# A nanobody against Bradysia odorant-binding protein 44

The target, odorant-binding protein 44 from Bradysia: MKNYISLILMFVLVANGDQEKWSVRTTRDGLYSYNNCVNKLNIPADDVLKIEKISDPLNRQILECVYNDLGFYTEGIGFRVDRIVQQFGGGPVMENVVTMCIPIGSSDPVADQIIVVEECFRMEKVGGYQE

The starting nanobody: QVQLQESGGGLVQPGGSLRLSCAASGSTFNFLIMGWYRQAPGKQRELVAAINIEGSTYYADSVKGRFTISRDNAKNTVYLQMNSLKPEDTAVYYCTAMGGFIFFKYWGQGTQVTVSS

The predicted pose of the binder on its target:
């Protein structure tokens, strides 16, 4: 008797092999990605510097671009939980927090989902501030 | 958790100087952008100065030539040197920081600067 669910999961993992070439992003990677996204979206630099809230409409556009560019979100797959966990130091506590923050099954626009994720990360103190 | 701690505020006479400092703790990475906002009584909060991780700066027109922003990436600290202070500079000054991979803007609690003759 075979477990068809295990076989299906194996084929899905093989089909997504590109994820294995990802590596933790440096601060410089983050800066370049942010600047490139601002330029691609034609947002004036002064407007970026004046963003006060993460939910600002300009910030939503920028963050969607950045999440794709840094590999934290991949079209067709969704949020890359394993990558985000690695980015913030790894471990089972970080895995639980990141997984809890991801809006599983949401039909909202990706930009709005990213804002929810970022606000949850702040509330749960993600970013290397935990054990 | 990320915490921003401002210091260096106080009471000073017109024409005087103050140096604000803001140290960030609870982060394993340097911030992309650090900066200073201020809010005077009855007014909206305004951006005063900002500096990115590569050292590029921005200044509000009202402070250009009088204020200098700098940062020490090894200490995750941003500074605001305020010279030729005017009564109009009286405000609560807030340190801000925006992270590299959590693009959240963090805010300090504020430090009072009072310029009074």
């Amino acid at each position: 008797m075979k477990n068809y669910i295990s076989l299906i999961l194996m084929f899905v993992l093989v089909a997504n092999g590109d994820q294995e070439k990802w590596s933790v992003r440096t601060t410089r990677d983050g800066l370049y990605s942010y600047n490139n996204c601002v330029n691609k979206l034609n947002i004036p630099a002064d407007d970026v510097l004046k963003i006060e809230k993460i939910s600002d409409p300009l910030n939503r556009q920028i963050l969607e671009c950045v999440y794709n560019d840094l590999g934290f979100y991949t079209e067709g797959i969704g949020f890359r939980v394993d990558r985000i966990v690695q980015q913030f130091g790894g471990g089972p506590v970080m895995e639980n927090v990141v997984t809890m923050c991801i809006p599983i099954g949401s039909s909202d626009p990706v930009a709005d989902q990213i804002i929810v994720v970022e606000e949850c990360f702040r509330m749960e103190k993600v970013g290397g501030y935990q054990e | 958790q990320v915490q921003l701690q401002e210091s260096g505020g106080g009471l000073v006479q017109p024409g005087g100087s103050l140096r604000l400092s803001c140290a960030a703790s609870g982060s394993t990475f340097n911030f992309l952008i650090m900066g200073w906002y201020r809010q005077a009584p009855g007014k909206q909060r305004e951006l005063v100065a900002a500096i990115n991780i590569e050292g590029s700066t921005y200044y509000a027109d009202s402070v250009k030539g009088r204020f200098t922003i700098s940062r020490d990436n090894a200490k995750n600290t941003v500074y605001l040197q305020m010279n030729s202070l005017k009564p109009e500079d009286t405000a609560v000054y807030y340190c801000t920081a925006m992270g590299g991979f959590i693009f959240f803007k963090y805010w300090g609690q504020g430090t009072q600067v009072t310029v009074s003759s």

The site was largely helical. The nanobody's CDR3 lay against a hydrophobic patch including target Tyr34, Leu63, Phe88 and Phe121, while CDR1, CDR2 and the framework covered target Leu31, Leu49 and Glu52. Numbering is sequential along each chain rather than by an antibody scheme, and edits always name binder residues. All structures and binding effects here were predicted by computer, not measured.

## The CDR3 aromatics

The first mutant combined Phe29Gln, Phe101Asn, Phe104Tyr and Lys105Tyr. Phe101 had occupied a pocket including target Leu70, Phe72 and Phe88; Phe29 had touched target Gly127, Phe104 Ile54 and Arg122, and Lys105 Ile51 and Glu52. The mutant underperformed the starting design in silico. No reliable pose emerged, perhaps because asparagine suits a greasy pocket poorly.

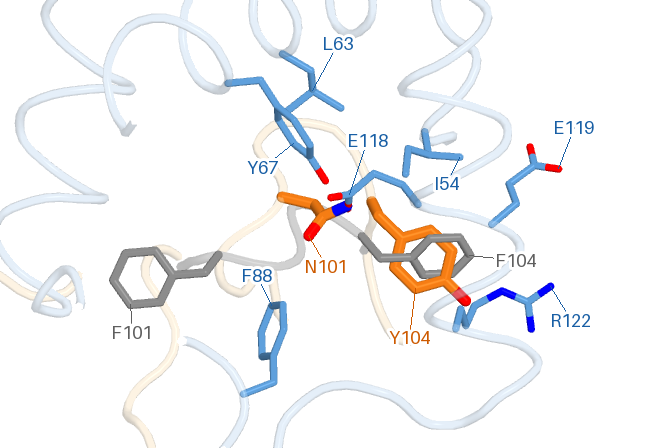
Phe101Asn and Phe104Tyr, overlaid on the earlier pose near target Ile54, Phe88 and Arg122, with old side chains gray, new ones orange and target residues blue. In every panel, a dashed line is a polar contact in that particular model; the text follows the consensus of the predictions, so the two can differ.

Ser27Ala changed a residue without steady contact, while Phe101Leu changed the pocket ring. The calculation disfavored the pair and left its placement uncertain. Hydrophobicity alone may not replace a broad, flat ring.

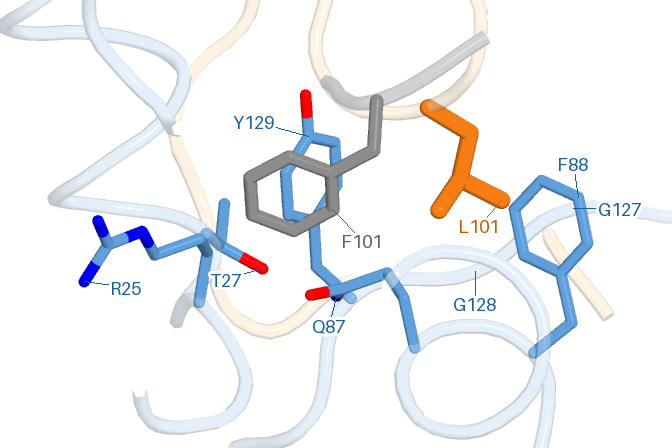
Phe101Leu near target Arg25, Thr27 and Phe88.

Thr28Ile and Tyr106Val altered residues with little or no contact, alongside Phe103Leu, whose ring had rested on target Tyr34, Leu63 and Val66. These edits were predicted to be harmful. With no dependable pose, I could only suspect that leucine underfilled the space.

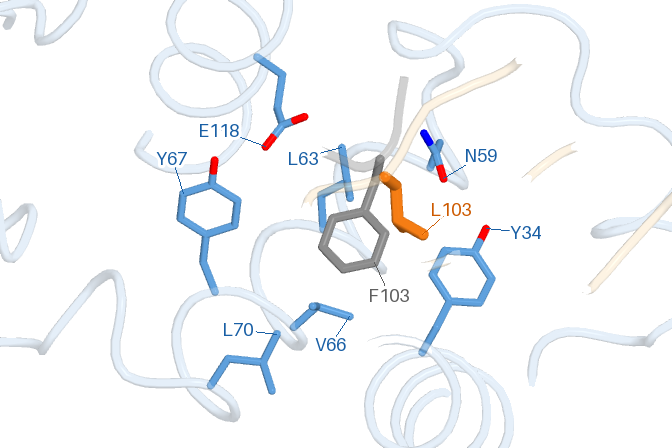
Phe103Leu near target Tyr34, Leu63 and Val66.

Next came Leu32Asn, Ser56Asp, Ile102Phe and Phe103Trp. Leu32 had touched target Leu31, Ile102 Phe121 and Val126, and Phe103 the Tyr34 patch; Ser56 had no steady partner. This mutant outperformed the start in silico and became the current lead. Phe102 added target Phe88, Trp103 reached Ile54 while keeping a backbone hydrogen bond to Glu118, Asn32 bonded to Leu31's backbone, and Asp56 met Ala45. Larger rings plausibly filled the patch better, though no edit was isolated.

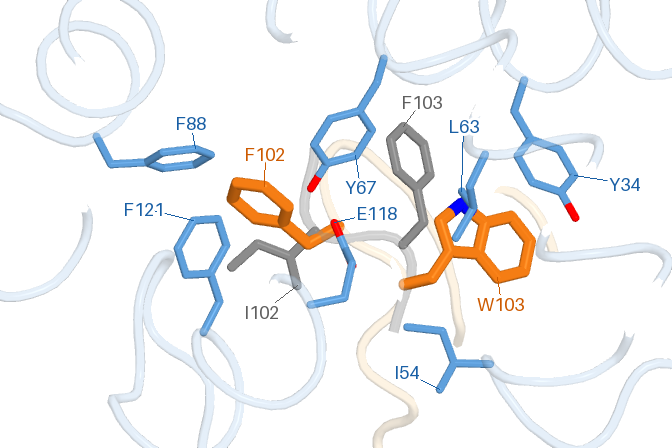
Phe103Trp and Ile102Phe among target Tyr34, Ile54, Phe88 and Phe121.

## CDR1, CDR2 and the neighboring helices

Asn32Thr replaced that hydrogen bond partner of target Leu31, and Tyr58Phe altered a ring lying on target Leu49 and Lys50. Together they were expected to reduce affinity sharply. The pose was unresolved, leaving either the lost amide or the lost hydroxyl as a possible cause.

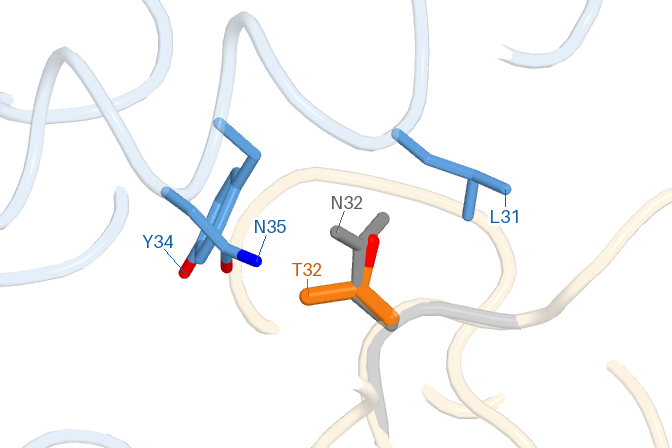
Asn32Thr, overlaid on the earlier pose beside target Leu31, Tyr34 and Asn35.

Asn30Gly, Ile53Val and Thr57Ser each trimmed a side chain. Asn30 had touched target Leu31, while Ile53 had grazed Asn35 and Thr57 Asp46 and Leu49. The calculation favored the trio, making it the current lead. Val53 settled against target Leu31, Tyr32 and Asn35, and binder Thr28 and Phe29 gained contacts. Less bulk may have let the loops sit closer.

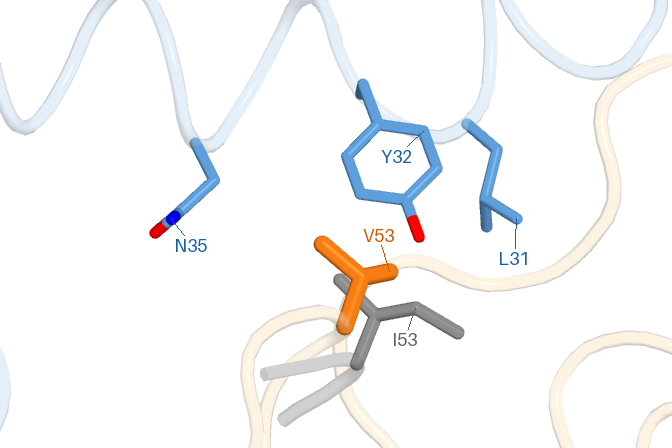
Ile53Val beside target Leu31, Tyr32 and Asn35.

Another mutant joined Ile33Ser, Ile51Val, Asn52Ile and Phe101Tyr. Ile33 and, faintly, Ile51 had touched target Leu49; Asn52 had hydrogen-bonded to target Asn35, and Phe101 had lain against Tyr67, Phe72 and Phe88. It badly underperformed the current lead in silico. No credible pose remained, possibly because polar and nonpolar groups were now mismatched with their partners.

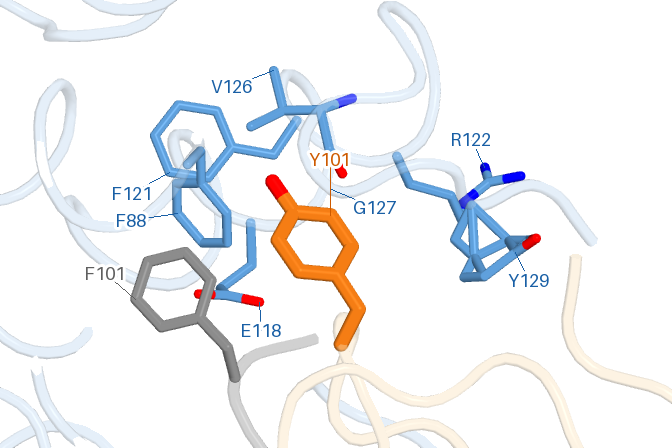
Phe101Tyr near target Phe88, Phe121 and Val126.

Val53Met, Tyr58Glu, Phe101Tyr and Phe102Met altered contacts with the target's Leu31 helix, Leu49 and aromatic pocket. The set was predicted to be very harmful. Its placement was unreliable, and losing two packing rings seemed a reasonable explanation.

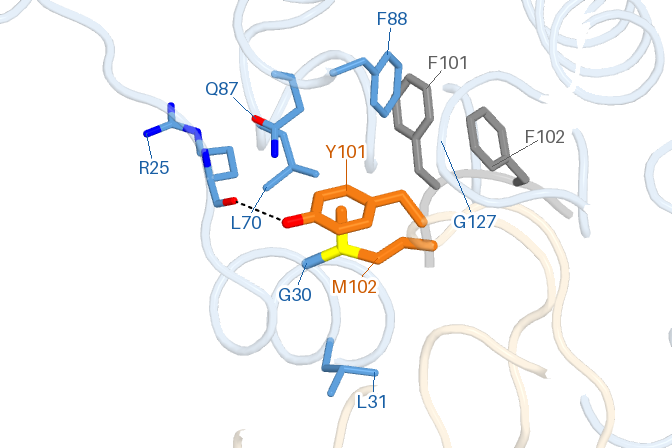
Phe101Tyr and Phe102Met near target Leu31, Leu70 and Phe88.

Ile33Phe and Val53Met enlarged the residues facing target Leu49 and Leu31, respectively. The calculation strongly disfavored them and found no convincing pose. These spots may favor compact, beta-branched side chains.

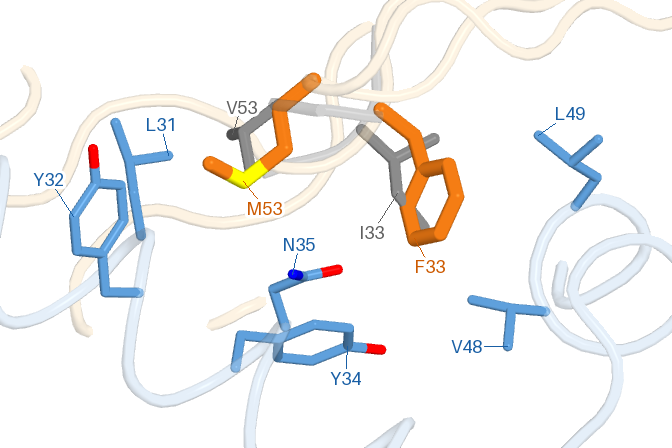
Ile33Phe and Val53Met near target Leu31, Tyr34 and Leu49.

## Around target Asn35, Ile51 and Glu52

Glu54Gly removed a hydrogen bond to target Asn35, while Met98Lys replaced a residue lacking steady contact. The pair was expected to enhance affinity and became the current lead. Gly54 only brushed Asn35, but Lys98 bonded to the backbone of target Ile51. An amine suits a backbone carbonyl, which may have outweighed the loss.

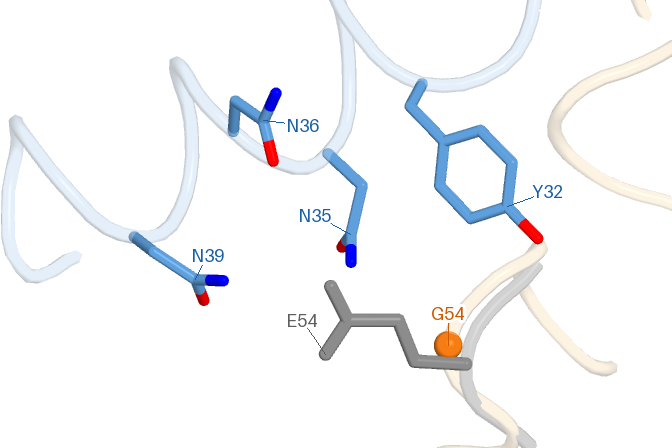
Glu54Gly near target Tyr32, Asn35 and Asn39.

Phe29Ala removed a ring touching target Arg25, Gly30, Gln87 and Phe88, and Lys105Phe gave up a salt bridge to target Glu52. Predicted to be helpful, both edits passed into the current lead. Ala29 kept target Gly30, Phe105 lay against Glu52, and Phe101 picked up Arg25, Gly30 and Gln87 while leaving Tyr67. The rings at 29 and 101 may have been competing for space.

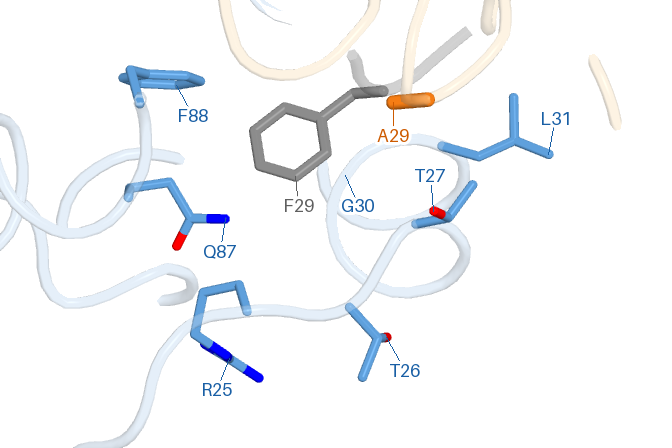
Phe29Ala near target Arg25, Gly30 and Phe88.

## The pocket and its rim

Ala29Tyr, Phe31Ile, Lys98Met and Phe101Ser came together. The old residues had, respectively, touched target Gly30, grazed Leu31, bonded to Ile51 and filled the pocket. The mutant heavily underperformed in silico. It docked differently, with Tyr29 on target Arg122, Met98 lacking the Ile51 bond and Ser101 keeping only Phe88. Serine was probably too small to anchor the loop.

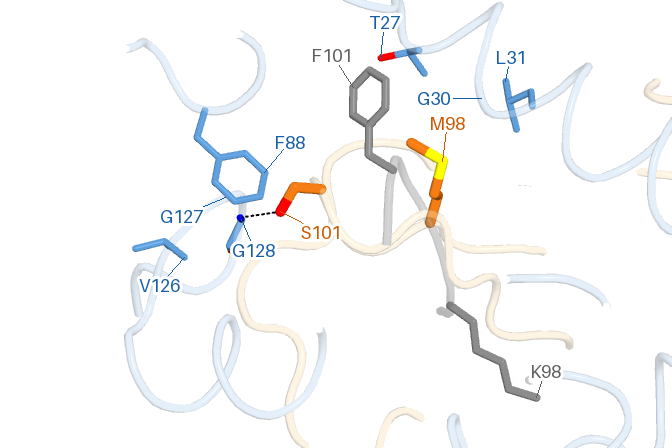
Phe101Ser and Lys98Met near target Thr27, Leu31 and Phe88.

Ile33Leu, Asp56Thr, Ser57Ala and Lys98Trp changed residues touching target Tyr34 and Leu49, Ala45, Asp46 (faintly) and Ile51, respectively. A large drop in affinity was expected. No trustworthy pose formed; tryptophan may have been too bulky to stand in for lysine.

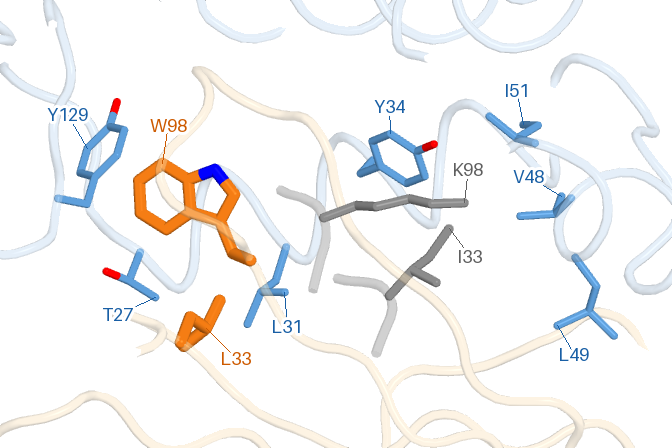
Lys98Trp and Ile33Leu near target Tyr34, Leu49 and Ile51.

Gly26Leu, Ala29Asp, Asn32Arg and Val53Leu all added bulk. Gly26 had skimmed target Gly128 and Glu131, and the others had lined the helix from target Gly30 to Asn35. The combination was strongly disfavored by the calculation. The pose shifted: Leu53 kept only target Leu31, Asn52 lost its Asn35 bond, and Phe101 left Arg25 and Phe88. Crowding was the likely cause.

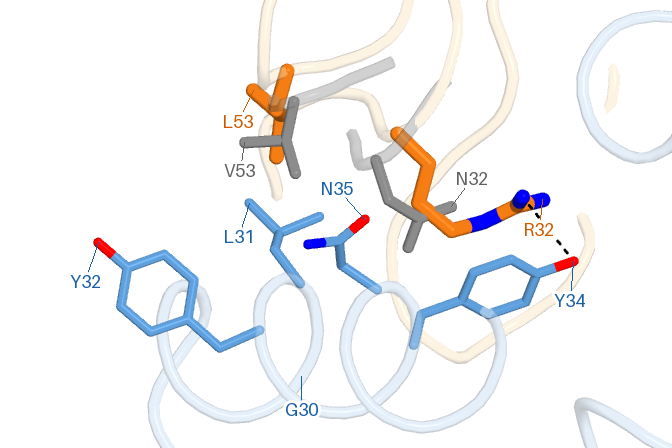
Asn32Arg and Val53Leu beside target Leu31, Tyr34 and Asn35.

Ser57Asp and Tyr58Asp put acids where the binder had met target Leu49, while Gly100Ala and Phe101Trp enlarged residues near target Gly30 and in the pocket. This was predicted to do substantial harm. In a different pose, Asp58 formed a salt bridge with target Arg28 and Trp101 moved to Ile54, Glu118, Glu119 and Arg122. The indole may not have fitted the original pocket.

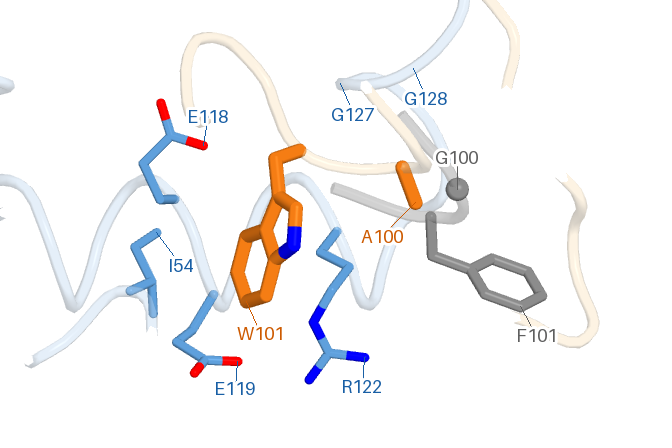
Phe101Trp and Gly100Ala near target Ile54, Glu118 and Arg122, with the old binder overlaid on the new pose.

Asn32Met and Ser57Asn changed residues on target Tyr34 and near Asp46, while Phe101Tyr and Phe102Trp changed both rings around target Phe88. In silico, the mutant underperformed by a wide margin. Tyr101 bonded to the backbone of target Arg25 but lost Leu70, Phe72 and Phe88; Trp102 gained Ile84 and Gln87 but lost Val126. Binder Tyr37 and Asn52 also lost hydrogen bonds, so the larger rings may have unseated the interface.

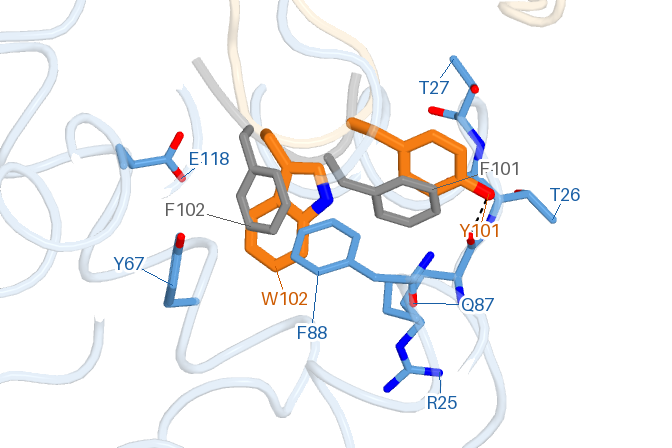
Phe102Trp and Phe101Tyr near target Arg25, Tyr67 and Phe88.

Gly30Ser changed a residue grazing target Leu31, and Tyr58Phe again removed the hydroxyl from the ring on target Leu49 and Lys50. Affinity was expected to fall steeply, and the pose was undetermined. Both mutants carrying Tyr58Phe had fared poorly, but the contacts did not explain why.

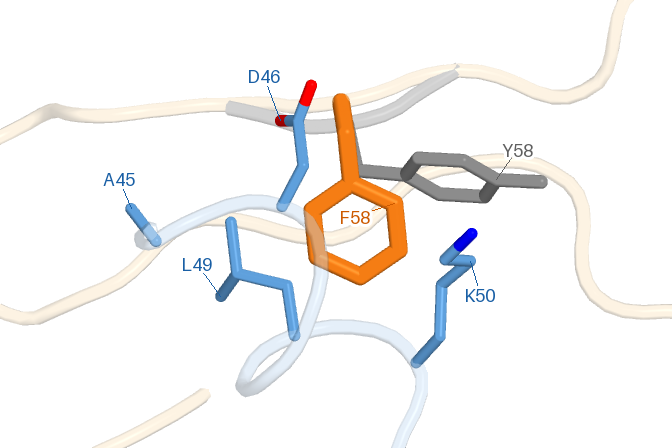
Tyr58Phe, overlaid on the earlier pose beside target Asp46, Leu49 and Lys50.

## What this target wants

The best design was the lead completed by Phe29Ala and Lys105Phe, which far outperformed the start in silico and had a confidently modelled interface: QVQLQESGGGLVQPGGSLRLSCAASGSTAGFNIMGWYRQAPGKQRELVAAINVGGDSYYADSVKGRFTISRDNAKNTVYLQMNSLKPEDTAVYYCTAKGGFFWFFYWGQGTQVTVSS

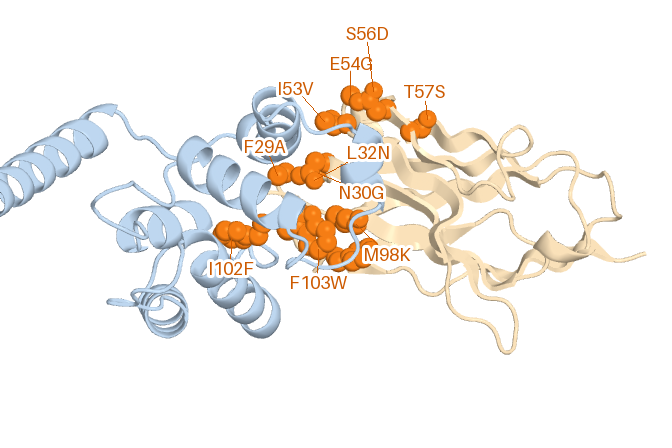
The final complex, with the target pale blue, the binder pale orange and side chains differing from the start as orange spheres.

The predictions favored an aromatic CDR3: Phe101 against target Leu70, Phe72 and Phe88, Phe102 against Tyr67, Phe88 and Phe121, Trp103 against Tyr34, Ile54 and Leu63, and Phe104 against Phe121 and Arg122. Every mutant replacing Phe101 underperformed, whether the substitute was smaller, larger or more polar.

Around that core, they favored small residues at binder positions 29, 30 and 54, compact Val53 on the target's Leu31 helix, and Ile33 and Tyr58 over target Leu49. Hydrogen bonds ran from binder Lys98, Asn52 and Tyr37 to target Ile51, Asn35 and Glu52, respectively, while binder Phe105 served without a salt bridge.

The calculations argued against shrinking the rings at 101 to 103, lengthening residue 53, or replacing Ile33 or Tyr58. Because edits always came in groups, each single-position preference remained an inference.